The target was a bacterial methyltransferase domain-containing protein.

Target sequence: MESHYDQFAQNFSQTRQHGWPEFEKIAPLLKKHQRVLDLGCGNGRLRNFLPTDIIPQGFYHGFDLSKNMLRIAQESFPYDHFFQGSFANPLPFGSENFDLVISIAAFHHLLKPTEQTQCLSELFRITKPGGKVFLTTWKIPKKYRQYNWNRKDWWLSGFKNYLVPFGKDKHPRYYRTVPGKTLAKKMKNAGFKIISHQLFRGKNWIVIAEKPKNN

Starting minibinder sequence: MMIKLTEKEIEAIEDFLVYEITDELYEKYSLKEFKRMWFILKALDKGADELSEDDIKFLIKIYIESIKNN

A model of the two together, with the target as the first chain:
Amino acid sequence: MESHYDQFAQNFSQTRQHGWPEFEKIAPLLKKHQRVLDLGCGNGRLRNFLPTDIIPQGFYHGFDLSKNMLRIAQESFPYDHFFQGSFANPLPFGSENFDLVISIAAFHHLLKPTEQTQCLSELFRITKPGGKVFLTTWKIPKKYRQYNWNRKDWWLSGFKNYLVPFGKDKHPRYYRTVPGKTLAKKMKNAGFKIISHQLFRGKNWIVIAEKPKNN
Amino acid sequence: MMIKLTEKEIEAIEDFLVYEITDELYEKYSLKEFKRMWFILKALDKGADELSEDDIKFLIKIYIESIKNN
Repeated sequence: MESHYDQFAQNFSQTRQHGWPEFEKIAPLLKKHQRVLDLGCGNGRLRNFLPTDIIPQGFYHGFDLSKNMLRIAQESFPYDHFFQGSFANPLPFGSENFDLVISIAAFHHLLKPTEQTQCLSELFRITKPGGKVFLTTWKIPKKYRQYNWNRKDWWLSGFKNYLVPFGKDKHPRYYRTVPGKTLAKKMKNAGFKIISHQLFRGKNWIVIAEKPKNN
Repeated sequence: MMIKLTEKEIEAIEDFLVYEITDELYEKYSLKEFKRMWFILKALDKGADELSEDDIKFLIKIYIESIKNN
């Protein structure tokens, strides 16, 4: 049983990592029949990387601010669960609900340290004892300083709250850069045990943490 | 007066200013100190390869404060 799962997870990681490199670090965390939360799920892209014989239909839960993205996600995955809201606010989930919480490229949209602390406290609450949390944040390229030199909010935040032009229309998007070491410390202060943190491919910090089992 | 910096030292100063000062430390800095950090970062980003002795002393001061908070 375990050897078949290990071989499957290995093959799955190899065949899918071209589409989303960070999944290489998620695949080892998957166990059969986990309840999974995708915080900042967008259109549900992560679901495509979670095999249904490991994470069955109805075990994946997506949470996102964008109503339009969630409509796409619900159409793509009609037997899973999707919820609209902001993770700057309390999360609409009961305590100790999820075995695995994944948030890819979403946490850096919390622009206030207090919002970050509150979000991590909520992640701790909704995660089961022994459950794991996987977070990524973007290492914003140096070139984006050019849009921020005259922004007082940028340098008063310690050069962390960036305006980044997005798309052909150069729509402003706002990010707070959160290095992996800093994010790991914040998660530890929220009660998590830190499994690892790293800068992945020079582009994204990844932190993997675990809610301690009952003491 | 002016101290020449290697490329590695410049990168370390930039990384320190942008990534390594904690949120907790930011609450301790005055507007003058933030503006000084901004000026140093901008000079290095624009290609400066030297800083004044006073700017180096300032960077050492905030680095030591960062270590104590860690």

Nothing was measured at the bench: all structures and effects on binding were computed predictions.

## Mutant 1: Leu17Tyr/Val18Lys

For Leu17Tyr/Val18Lys, the model expected binding to fall sharply. In the binder's first helix, Leu17 and Val18 had only grazed the target around Gly158 and Phe159. The mutant could not be placed reliably, so its contacts were unknown. Larger side chains may have crowded the interface, but neither could be blamed alone. The starting design remained the running best.

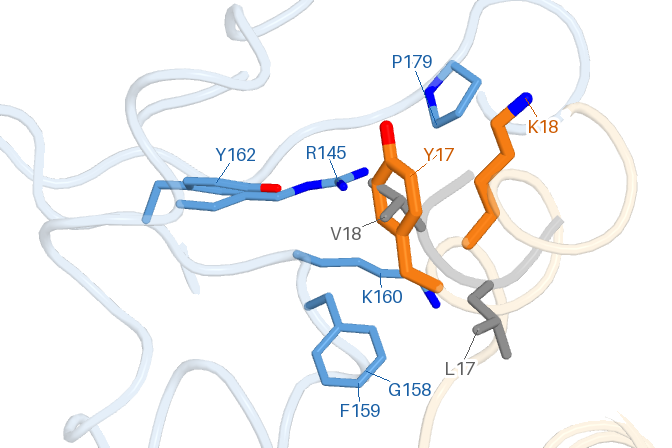
Leu17Tyr/Val18Lys, with old side chains in gray, new ones in orange, and target residues including Gly158, Phe159 and Lys160 in blue. In every panel, a dashed line is a polar contact in that particular model; the text counts only contacts that most of the models share.

## Mutant 2: Leu31Ile/Asn70Phe

Leu31Ile/Asn70Phe was predicted to leave the binder sticking about as tightly as before. In the third helix, Ile31 rested against target Trp155 as leucine had, suggesting that either hydrophobic shape fitted. At the binder's tail, Asn70 had brushed target Lys185, whereas Phe70 lay against target Lys181. Neither mutation was kept.

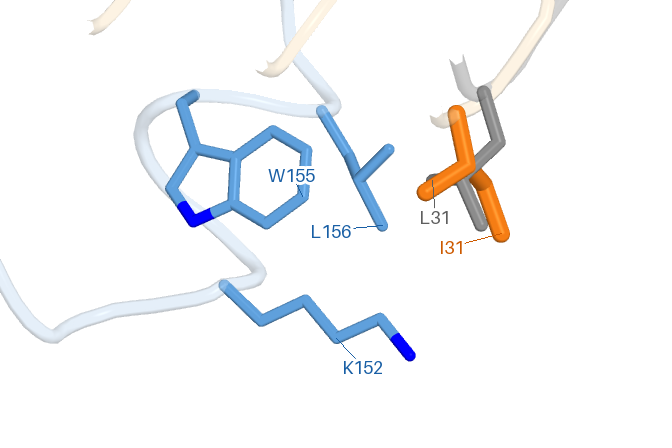
Leu31Ile beside target Lys152, Trp155 and Leu156.

## Mutant 3: Glu14Gln

Glu14Gln on the binder left predicted binding roughly level with the running best. Glu14, in the first helix, had formed salt bridges with target Lys142 and Arg145, which neutral glutamine hardly reached. Binder Asp45 gained packing against Arg145, perhaps offsetting the loss. The running best stood.

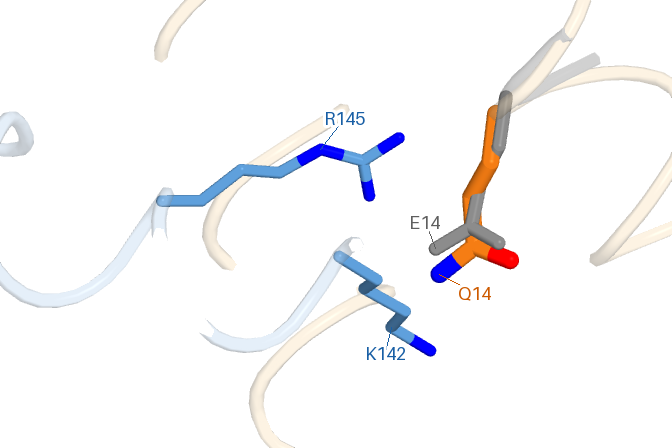
Glu14Gln with target Lys142 and Arg145.

## Mutant 4: Glu14Lys

The Glu14Lys mutant was predicted to bind worse and was dropped. No dependable bound structure emerged to compare with the glutamate's salt bridges. Repulsion was a plausible cause, since the mutation put a positive charge where the binder had faced target Lys142 and Arg145.

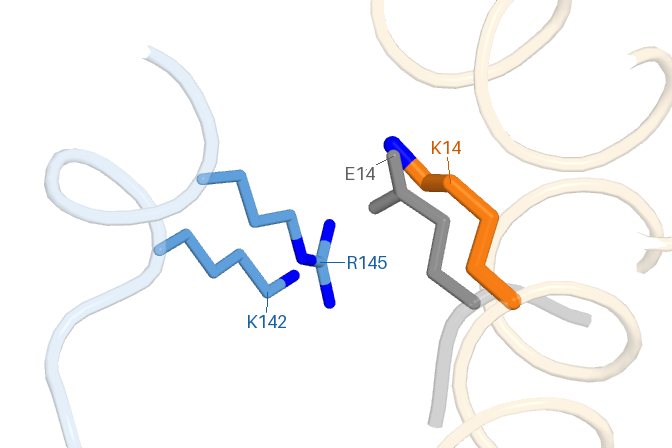
Glu14Lys with target Lys142 and Arg145.

## Mutant 5: Tyr26Phe

Tyr26Phe was modelled as roughly affinity-preserving and was not retained. In the second helix, Tyr26 had packed against target Gly158 and hydrogen-bonded to its backbone. Phenylalanine lost that bond but lay along target Leu156, Ser157 and Gly158, while binder Lys35 left target Trp155. The broader ring contact may have balanced these losses.

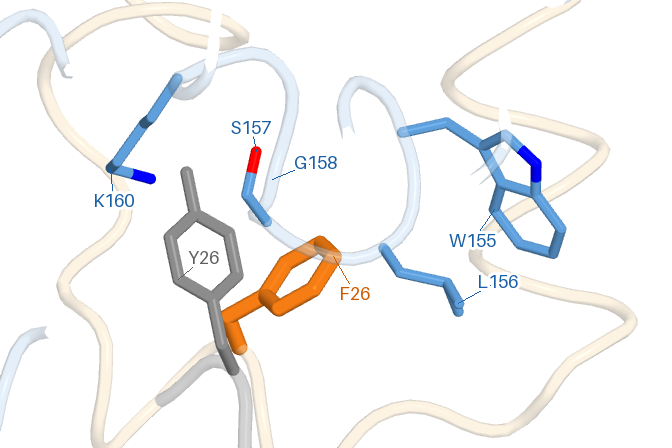
Tyr26Phe near target Leu156, Ser157 and Gly158.

## Mutant 6: Leu31Tyr

Within the binder, Leu31Tyr did little to alter computed affinity. Tyrosine preserved leucine's contact with target Trp155 and also reached target Lys152. Together with the isoleucine result, this suggested a position tolerant of various bulky side chains. Leucine stayed.

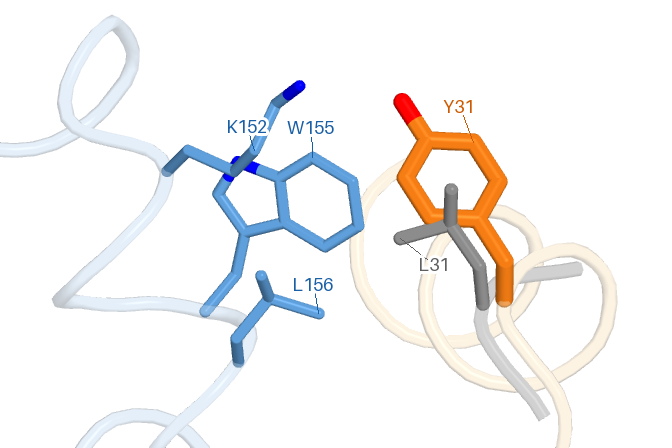
Leu31Tyr beside target Lys152, Trp155 and Leu156.

## Mutant 7: Glu14Thr

For Glu14Thr, the model expected binding to hold. The short, neutral threonine gave up the glutamate's salt bridges and only skimmed target Arg145. Binder Asp45 gained a salt bridge to target Lys142 and packed against both basic residues, possibly compensating. The mutation was not carried forward.

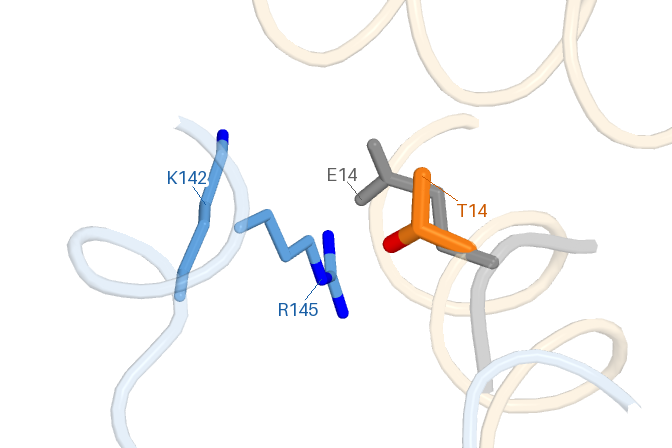
Glu14Thr with target Lys142 and Arg145.

## Mutant 8: Thr22Ser/Glu27Ala

Thr22Ser/Glu27Ala made the binder stick more tightly in the prediction, and this mutant became the running best. Neither position 22, in a loop, nor position 27, in the second helix, touched the target consistently before or after. Binder Tyr26, however, gained a hydrogen bond to the backbone of target Trp155. The pair may have adjusted how the second helix sat, though their contributions could not be separated.

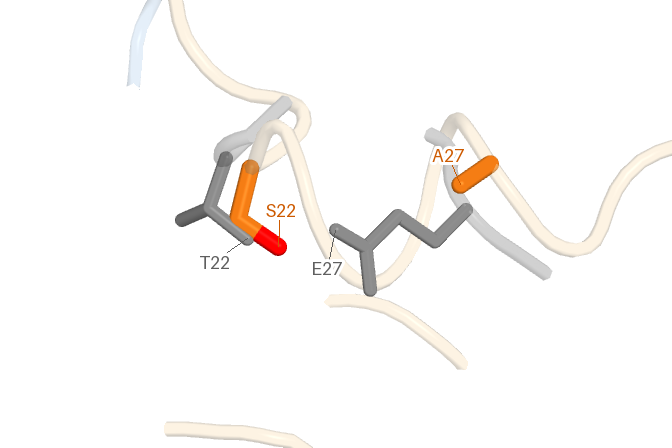
Thr22Ser/Glu27Ala on the binder, with no target residue near enough to draw.

## Mutant 9: Phe34Lys

Phe34Lys sent predicted binding far above the running best and was carried forward. In the third helix, Phe34 had packed against target Trp155 and Leu156, whereas lysine kept only Trp155. The contacts alone did not explain so large a gain. Lysine can lay its hydrocarbon stem along a tryptophan and offer its charge to the ring or to water, which might have suited this site.

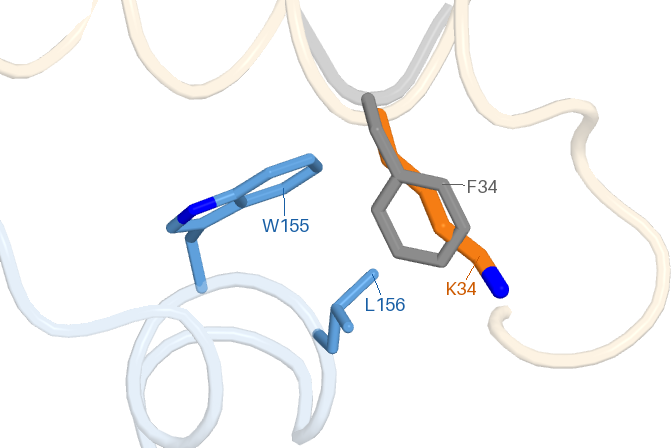
Phe34Lys beside target Trp155 and Leu156.

## Mutant 10: Leu41Pro

The Leu41Pro mutant was predicted to bind far worse and was discarded. Leu41, in the third helix, had nestled among target Trp149, Trp154 and Phe159, but proline reached only Trp149. Binder Asp45 also lost its salt bridge to target Arg145, although new polar contacts appeared elsewhere. Proline probably both underfilled the aromatic patch and strained the helix, since it cannot donate a backbone hydrogen bond.

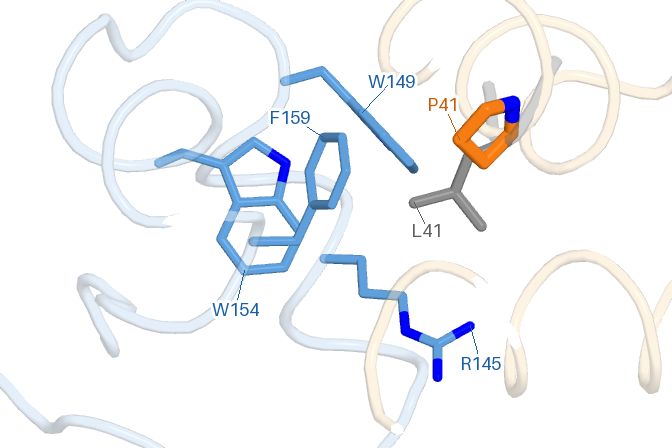
Leu41Pro with target Arg145, Trp149, Trp154 and Phe159.

## Mutant 11: Asp23Tyr/Leu41Glu

Asp23Tyr/Leu41Glu was modelled as strongly affinity-lowering and was not kept. In the second helix, Asp23 had formed salt bridges with target Lys160 and Arg176 and touched Pro113; tyrosine merely packed against target Lys160 and Thr182. Binder Glu41 left target Trp149 and paired with Arg145, while remaining against Trp154 and Phe159. Lost charge pairing at position 23, a carboxylate in the aromatic patch, or both could have been responsible.

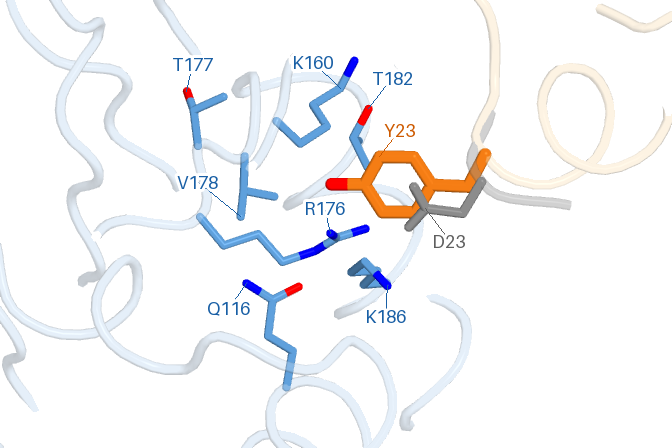
Asp23Tyr among target residues including Lys160, Arg176 and Thr182.

## Mutant 12: Glu14Gln

Within the binder now carrying Thr22Ser/Glu27Ala/Phe34Lys, Glu14Gln increased predicted affinity and joined the running best. Glutamine replaced the salt bridges to target Lys142 and Arg145 with a hydrogen bond to Lys142. Binder Trp38 gained packing against target Trp154, and binder Lys42 and Asp45 gained hydrogen bonds to target Asn150 and Trp149, respectively, while binder Leu41 lost Trp149. The same mutation had been neutral in mutant 3, so its benefit apparently depended on the intervening changes.

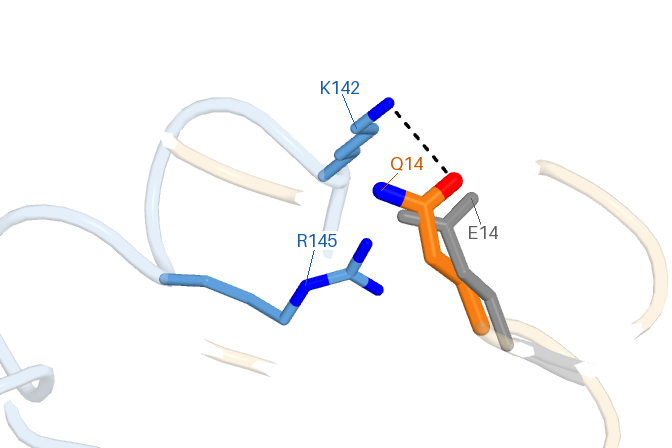
Glu14Gln with target Lys142 and Arg145.

## Mutant 13: Leu17Lys

For Leu17Lys, the model expected binding to fall steeply. Leucine had lightly touched target Gly158 and Phe159; lysine found no lasting partner, and the binder shifted. Binder Gln14 lost its hydrogen bond, and binder Tyr19 moved from target Lys139 and Pro179 to Arg145 and Trp154. Leucine, which was retained, may have helped seat the first helix despite its slight contact.

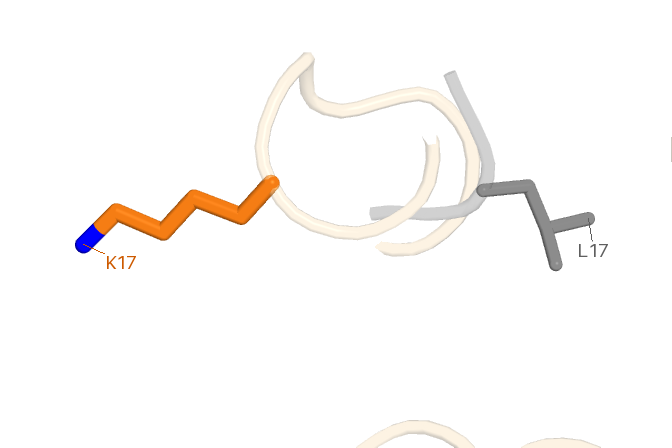
Leu17Lys, with the old binder laid onto the new pose and no target residue near enough to draw.

## Mutant 14: Val18Tyr

Val18Tyr was predicted to make the binder stick less tightly and was set aside. Where valine had made only glancing contacts, tyrosine pressed against target Arg145, Trp154 and Phe159. Binder Tyr19 gained a hydrogen bond to target Arg145 but lost Lys139, binder Gln14 lost its bond to target Lys142, and binder Leu41 left target Trp154. The larger ring seemed to gain its contacts at other residues' expense.

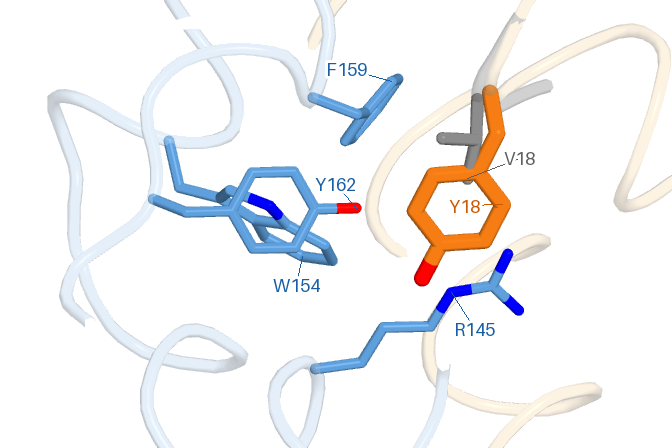
Val18Tyr with target Arg145, Trp154, Phe159 and Tyr162.

## Mutant 15: Asn70Ser

Asn70Ser left computed binding about level with the running best and was not adopted. The terminal asparagine had grazed target Lys181, and serine grazed target Lys185 instead, while binder Tyr19 lost its packing against target Lys139. As in mutant 2, the tail appeared to matter little.

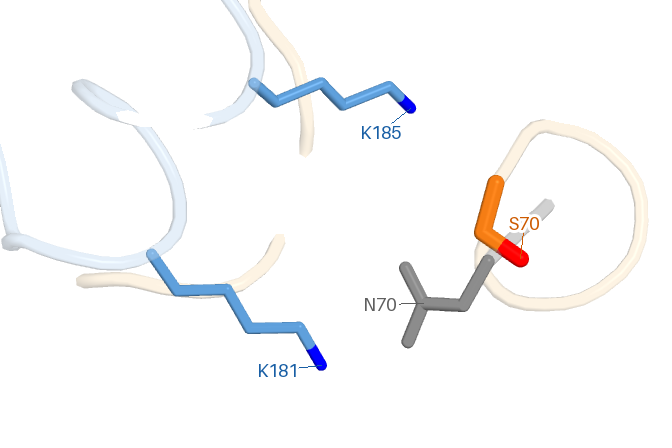
Asn70Ser near target Lys181 and Lys185.

## Final design and target preferences

The overall best was mutant 12, carrying Glu14Gln/Thr22Ser/Glu27Ala/Phe34Lys. It was predicted to bind far better than the starting design, with a confidently modelled interface.

Final sequence: MMIKLTEKEIEAIQDFLVYEISDELYAKYSLKEKKRMWFILKALDKGADELSEDDIKFLIKIYIESIKNN

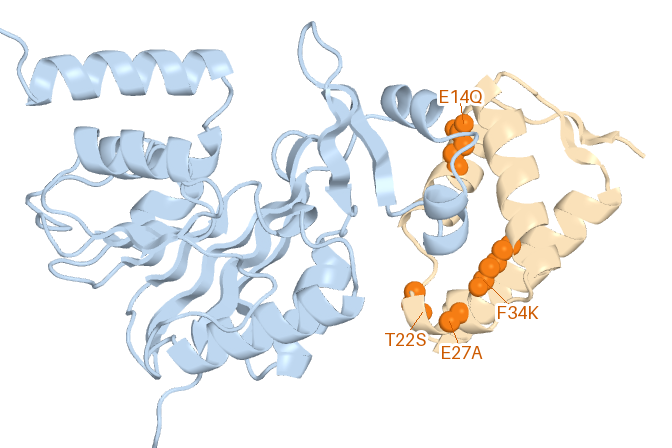
The final complex, with the target in pale blue, the binder in pale orange, and the Glu14Gln/Thr22Ser/Glu27Ala/Phe34Lys side chains as orange spheres.

The predictions favored a third helix covering the target's aromatic patch of Trp149, Trp154, Trp155 and Phe159. On the binder, hydrophobic Met37, Trp38 and Leu41 supplied the central packing, position 31 accepted several bulky side chains, and position 34 did much better with lysine than phenylalanine. Around this patch, acidic binder residues met target bases: Asp23 with Lys160 and Arg176, and Asp45 with Arg145. Binder Tyr19 and Tyr26 added aromatic packing, and binder Lys42 hydrogen-bonded to target Asn150. Positions 19, 37, 38, 42 and 45 were never varied, so their roles rested on modelled contacts alone.

Elsewhere on the binder, the predictions favored Ser22 and Ala27 as a pair, neutral glutamine at 14 once that pair and Lys34 were present, and the original leucine and valine at 17 and 18. They disfavored lysine at 14 or 17, tyrosine at 18, proline at 41, and the combinations Leu17Tyr/Val18Lys and Asp23Tyr/Leu41Glu.